Designing a minibinder against an ACT domain-containing protein

The target is an ACT domain-containing protein from Eubacteriales, or possibly one domain of it: MQLQQISVFLENKSGRLSRVTQLLKESDIDILALCVADSNEYGILRMIVDKPAKAMEELEKAKFTVSLTQVIGVAIPDNAGGLSTVIELLAKQHISMEYIYAFTSRKIGEAIIILRVEDTQSAIDILTSHNVKLITHKEFLRE

The starting design is a 71-residue minibinder: MDELRARDVVVSYSAARDPNGRLYAVVVVRRNGRIIGVTIYYKVDGRFRDRDDALRYARRNAAIFLELYSQ

Predicted structure:
Amino acid sequence: MQLQQISVFLENKSGRLSRVTQLLKESDIDILALCVADSNEYGILRMIVDKPAKAMEELEKAKFTVSLTQVIGVAIPDNAGGLSTVIELLAKQHISMEYIYAFTSRKIGEAIIILRVEDTQSAIDILTSHNVKLITHKEFLRE
Amino acid sequence: MDELRARDVVVSYSAARDPNGRLYAVVVVRRNGRIIGVTIYYKVDGRFRDRDDALRYARRNAAIFLELYSQ
């Protein structure tokens, strides 16, 4: 059970990140979490949004190169302690982590951690066996 | 203190090691003193060579975050 992440690939980084955020705002799409990364030839903007299908449609109409990626979402009660705990758990179990980003829920003092790992199923099994709450997109949106 | 600032946004950047000794980059976004986001980056096709390598990557991404959040 995983969340949908939108990745936008930007060949020319100058000015294009603000175009993406403006387009989503104009389309009444909330960005719930975001992460940026600079790769060799491209910038990558990764997002969790409240309306992923609409966001994909609007970004494609605007001619952005986009993809949809499944990522693990987990809920923890405290961002500061919870993030370290998840990193330590997965690292000790030798799960290769690619990136992690975290944000607070708008309505609750709960932190949401978004994980991209090499071995997704092993990470899910480890998290579940340690009673870490995995979140669905539906649960995420109700918050 | 490794920070970038504009308006009510402060973006802190740093590097840390996980329990296996692998370096990762850290970016923290604050608005009006409140943390609103944290990002962790591992190097996909290898390892950061040293703390300065990870820190340079963290700072480069922090600048992008600052631009996005401060408009």

At the site, the binder's fourth strand and the following loop pair, backbone to backbone, with target Glu98, Ile100 and Ala102, beside the target's nonpolar Leu83 and Ile87. A binder helix covers another target strand, from Leu34 to the acidic Asp38. All structures and outcomes here are a structural model's predictions, plausible but untested by experiment.

1. What happens when the binder takes Tyr42→His in a loop and Arg60→His in its helix? Result: the model finds this mutant far less likely to bind. Originally, Tyr42 rests against target Met97 and Arg60 forms a salt bridge with target Asp38; the mutant has no reliable placement. Mostly uncharged, histidine probably cannot sustain that bridge, though either mutation could be responsible.

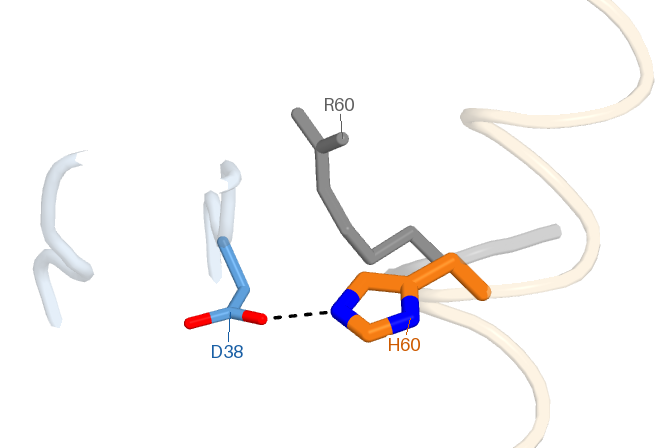
Arg60→His beside target Asp38, with the old side chain gray, the new one orange and target residues blue. Throughout, dashed lines are the polar contacts of just the one model drawn; the discussion ignores those that don't recur across predictions.

2. How do Asp18→Asn in the second strand and Phe65→Trp in the helix fare? Result: predicted binding becomes much less likely. Asp18 had touched target Ala91, and Phe65 had covered target Leu34, Cys35 and Val36. The new arrangement is uncertain, so crowding by the larger tryptophan is only a guess.

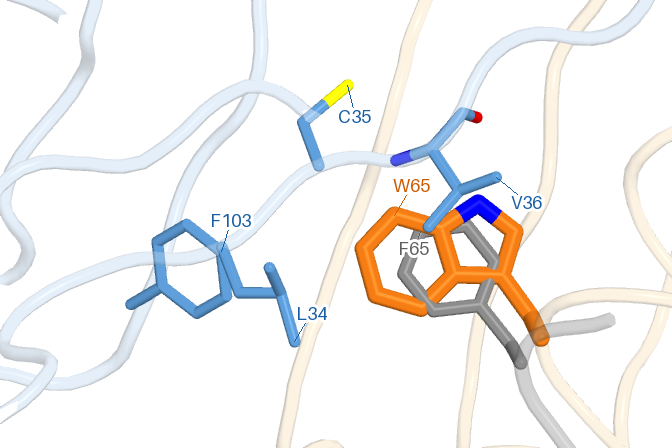
Phe65→Trp with target Leu34, Cys35, Val36 and Phe103.

3. What if Tyr42→His comes with Ile64→Lys in the helix? Result: by the model, the mutant is far less likely to bind, and no dependable complex emerges. Both mutations put more polar groups where the binder met nonpolar side chains, target Met97 and Val36, and either may be costly.

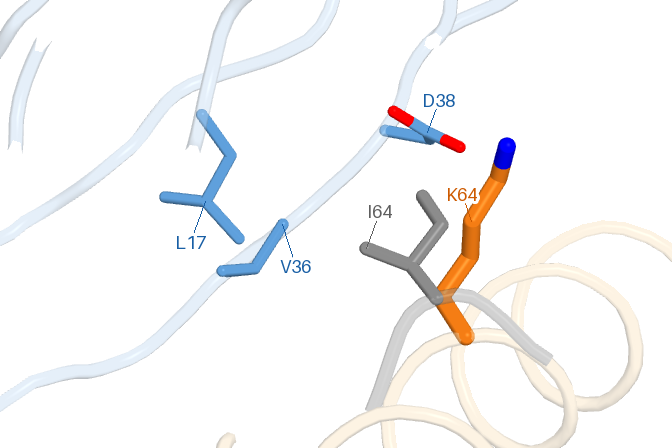
Ile64→Lys with target Leu17, Val36 and Asp38.

4. What comes of Thr39→His in the pairing strand, with Tyr42→Arg? Result: the modelled chance of binding drops steeply. Thr39 had fitted against target Cys35 and Tyr101, while Tyr42 paired with the backbone of target Glu98. Added bulk or charge might upset the strand pairing, but the mutant cannot be placed with confidence.

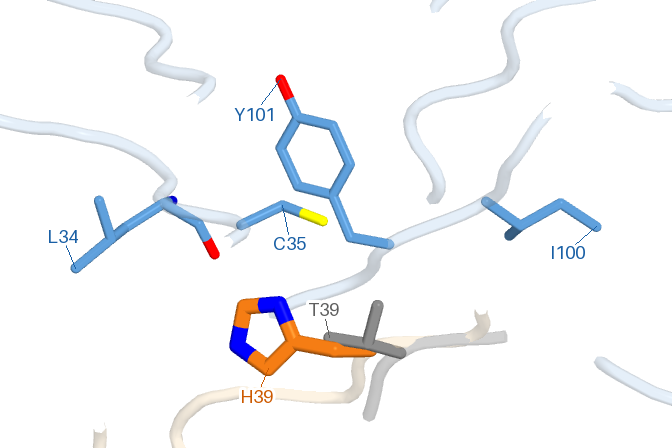
Thr39→His with target Leu34, Cys35, Ile100 and Tyr101.

5. Does Asn61→Asp in the helix matter? Result: binding is predicted to be far less likely, with no clear bound structure. Asn61 only grazes target Val36, Ala37 and Asp38. Aspartate is about the same size, so repulsion from target Asp38 is a plausible cause.

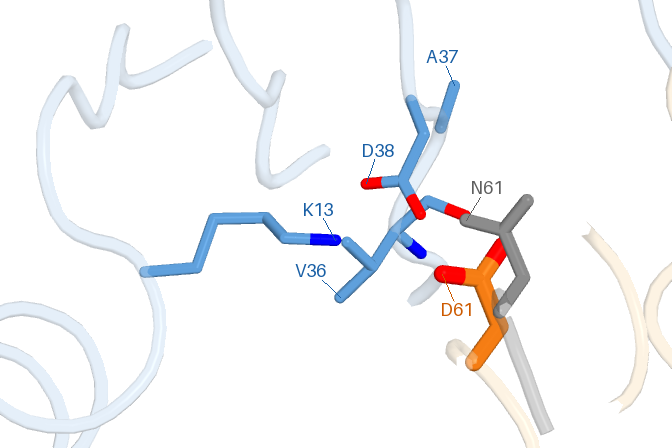
Asn61→Asp with target Lys13, Val36, Ala37 and Asp38.

6. What does Ile40→Lys do in the pairing strand? Result: the model rates it much less likely to bind and cannot settle its position. Isoleucine nestles against target Leu83, Ile87 and Ile100, a greasy patch that would presumably leave lysine's charge without a partner.

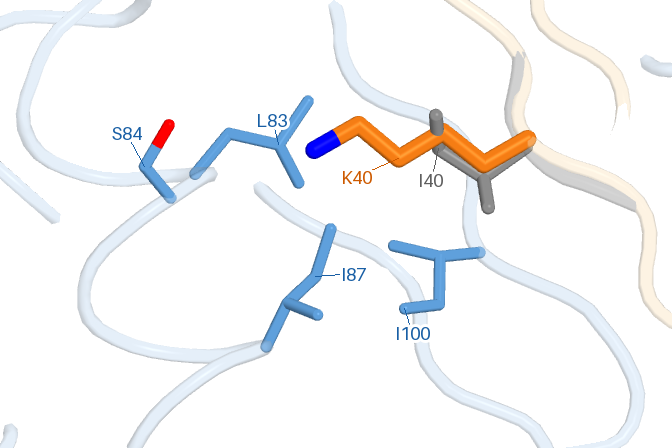
Ile40→Lys, overlaid on the earlier design's pose, with target Leu83, Ser84, Ile87 and Ile100.

7. What about the next position along, with Tyr41→Glu? Result: this mutant is more likely to bind, by the model, and becomes the best design so far. Tyrosine lay against target Val36 and Ala37, hydrogen-bonding to the former's backbone; glutamate instead forms a salt bridge with target Arg46. Binder Arg22 also gains hydrogen bonds to target Ser96 and Met97. These gains apparently outweigh losses elsewhere, including binder Tyr57's bond to the backbone of target Asp38.

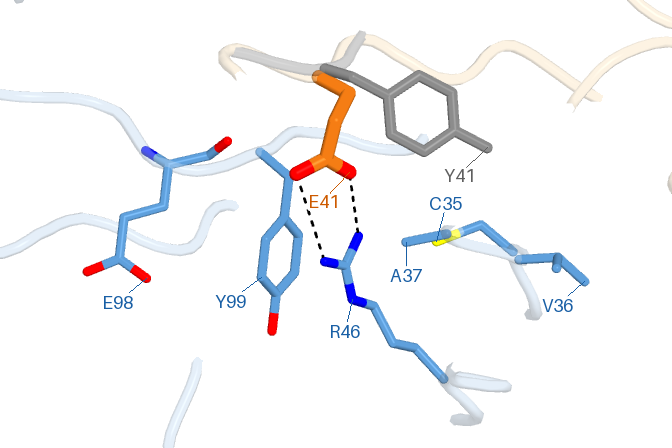
Tyr41→Glu with target Val36, Ala37, Arg46 and their neighbours.

8. How does the design respond to Ile35→Leu in the pairing strand and Tyr57→Asn in the helix? Result: its computed likelihood of binding falls sharply. Before and after, these positions only brush target Thr104 and Asp38, respectively. Binder Arg22 loses its bond to target Ser96 and other contacts shift, but none clearly explains so large a fall.

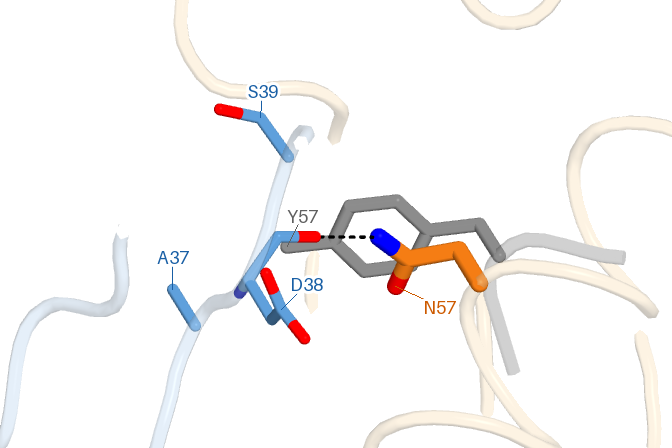
Tyr57→Asn with target Ala37, Asp38 and Ser39.

9. What follows from Ile64→Val in the helix? Result: the model judges binding more likely, and the mutation is kept. Isoleucine pressed on target Val36 and Asp38, whereas valine keeps just the Val36 contact. Trimming a carbon may preserve the nonpolar fit while giving the acid room.

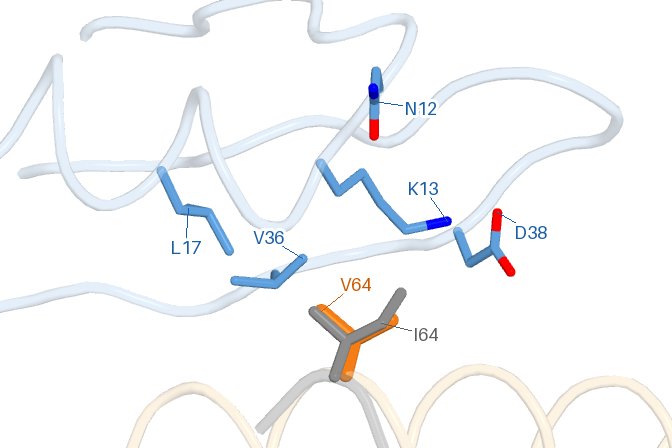
Ile64→Val with target Asn12, Lys13, Leu17, Val36 and Asp38.

10. What happens with Ile40→Arg and the loop mutation Asp45→Asn? Result: the mutant is far less likely to bind in the prediction, which yields no trustworthy complex. Asp45 scarcely reached target Ser39, while Ile40 sat against target Leu83 and Ile87. By analogy with mutant 6, charge at position 40 is the likelier cause.

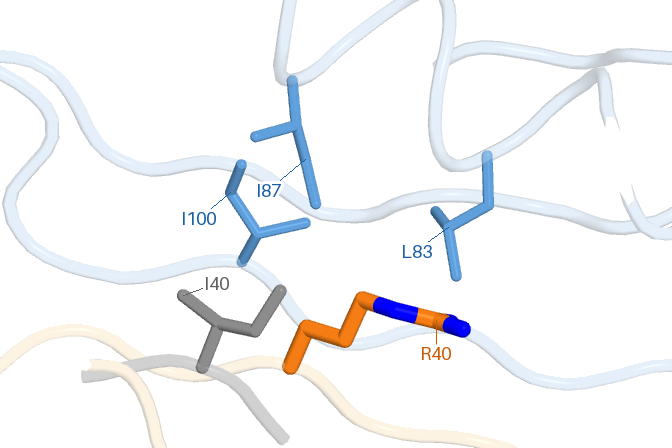
Ile40→Arg with target Leu83, Ile87 and Ile100.

11. And Asn20→Ser in a loop, together with Thr39→Val? Result: modelled binding is much less likely. Valine sits more snugly on target Cys35 than threonine did, but the shorter serine loses asparagine's hydrogen bond to the backbone of target Ala91. That bond may anchor the loop, although neither mutation is tested alone.

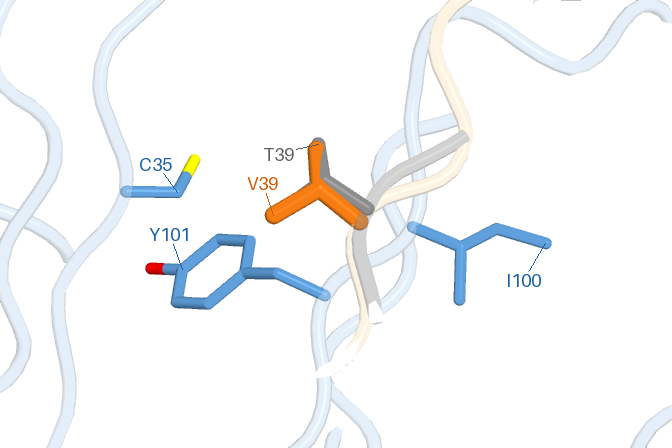
Thr39→Val with target Cys35, Ile100 and Tyr101.

12. What does removing a hydroxyl through Tyr42→Phe do? Result: by the model, binding is about as likely as before, and the mutant is not adopted. Either ring lies against target Met97 and Glu98 with the backbone pairing intact, suggesting that the hydroxyl is dispensable.

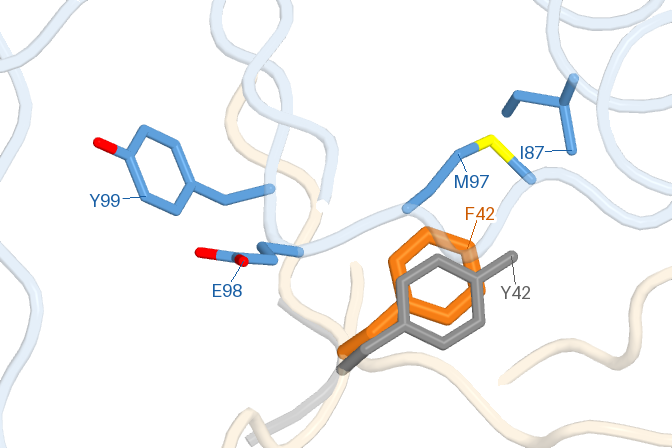
Tyr42→Phe with target Ile87, Met97, Glu98 and Tyr99.

13. How does Val64→Arg fare in the helix? Result: it is predicted to be less likely to bind. Arginine keeps the contact with target Val36 and adds a salt bridge to target Asp38, so contacts alone do not explain the decline. Confining a long, charged side chain here may cost more than the bridge returns.

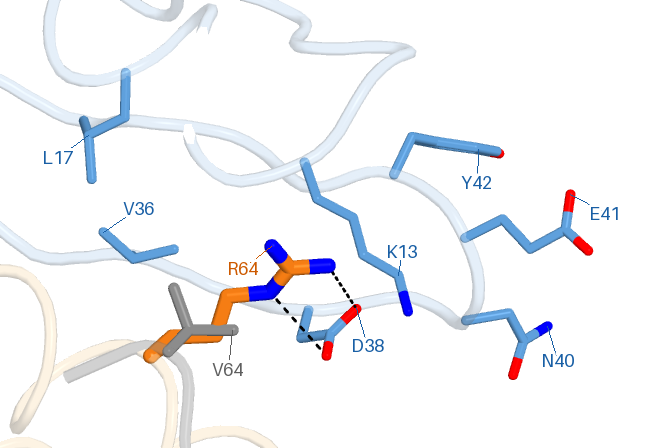
Val64→Arg with target Lys13, Leu17, Val36, Asp38 and nearby residues.

14. What if the helix takes both Asn61→Val and Phe65→Val? Result: the model finds the mutant more likely to bind, and both mutations carry forward. Position 61 moves its contact from target Ala37 to Val36, while position 65 keeps target Val36 and releases Cys35. Binder Tyr69 now meets target Leu34. A compact nonpolar cluster around target Val36 may explain the joint gain.

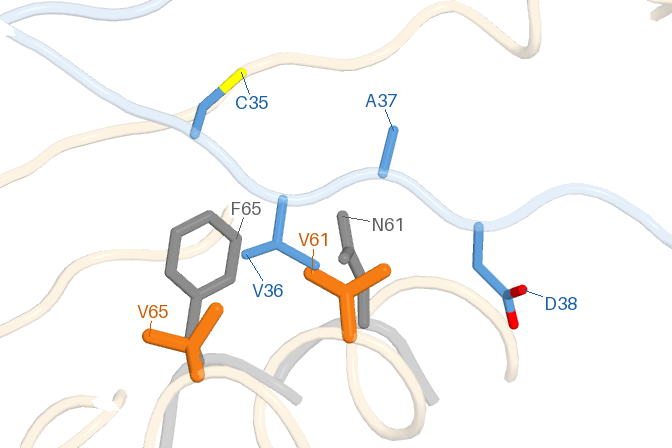
Asn61→Val and Phe65→Val with target Cys35, Val36, Ala37 and Asp38.

15. What comes of Glu41→Lys with Tyr69→Asn near the helix's end? Result: the predicted chance of binding plunges, and the binder has no convincing placement. Lysine would probably be repelled by target Arg46, glutamate's former partner, and the ring that touched target Leu34 is gone too. Both could contribute.

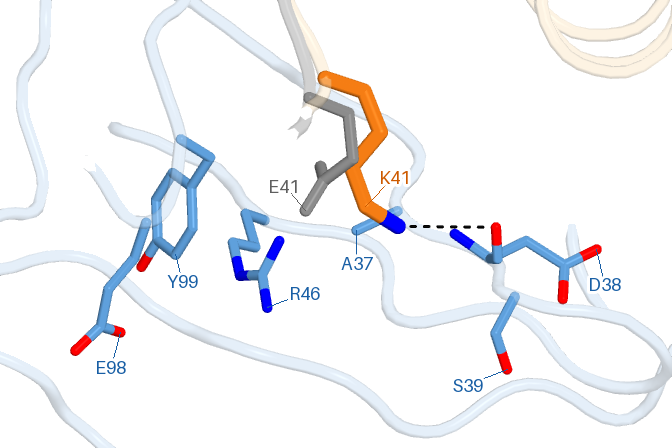
Glu41→Lys with target Asp38, Arg46, Glu98 and their neighbours.

16. What happens when Tyr42→Phe accompanies Leu68→Phe in the helix? Result: binding is more likely, by the model, and both mutations are kept. Position 42 holds its contacts. Leu68 touched target Leu34, and Phe68 reaches target Leu17 and Thr21 as well, although binder Tyr69 loses its Leu34 contact. Since Tyr42→Phe alone changed little in an earlier design, the wider reach of Phe68 probably explains the gain.

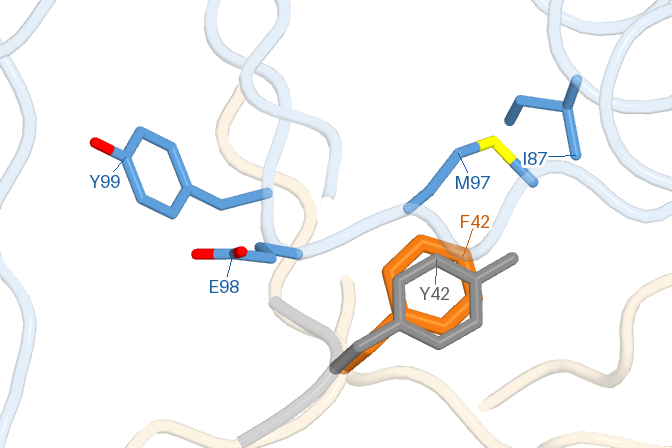
Tyr42→Phe in this mutant, with target Ile87, Met97, Glu98 and Tyr99.

Mutant 16 is the best design overall, predicted to be far more likely to bind than the start, with a confidently modelled interface. It carries Tyr41→Glu, Tyr42→Phe, Asn61→Val, Ile64→Val, Phe65→Val and Leu68→Phe.

Its sequence is: MDELRARDVVVSYSAARDPNGRLYAVVVVRRNGRIIGVTIEFKVDGRFRDRDDALRYARRVAAVVLEFYSQ

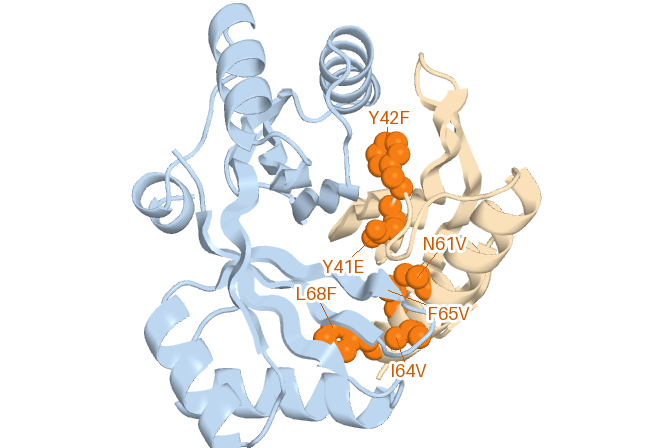
The final complex, with the target pale blue, the binder pale orange and side chains that differ from the start as orange spheres.

Against this target, the predictions favor a binder that pairs its backbone with target Glu98, Ile100 and Ala102. Along that stretch, they favor nonpolar Ile40 facing target Leu83, acidic Glu41 facing target Arg46, and tyrosine or phenylalanine at position 42 against target Met97. On the helix, they favor small nonpolar side chains at 61, 64 and 65 around target Val36, and a larger ring at 68 spanning target Leu17, Thr21 and Leu34. The best design also keeps polar links from Asn20 to target Ala91, Arg22 to target Ser96, and Tyr57 and Arg60 to target Asp38.

The predictions disfavor positive charge at binder positions 40 and 64, and negative charge at 61. Less certainly, because these mutations come only in pairs, they also argue against lysine at 41, histidine or arginine at 42, and shortening Asn20, Tyr57 or Arg60.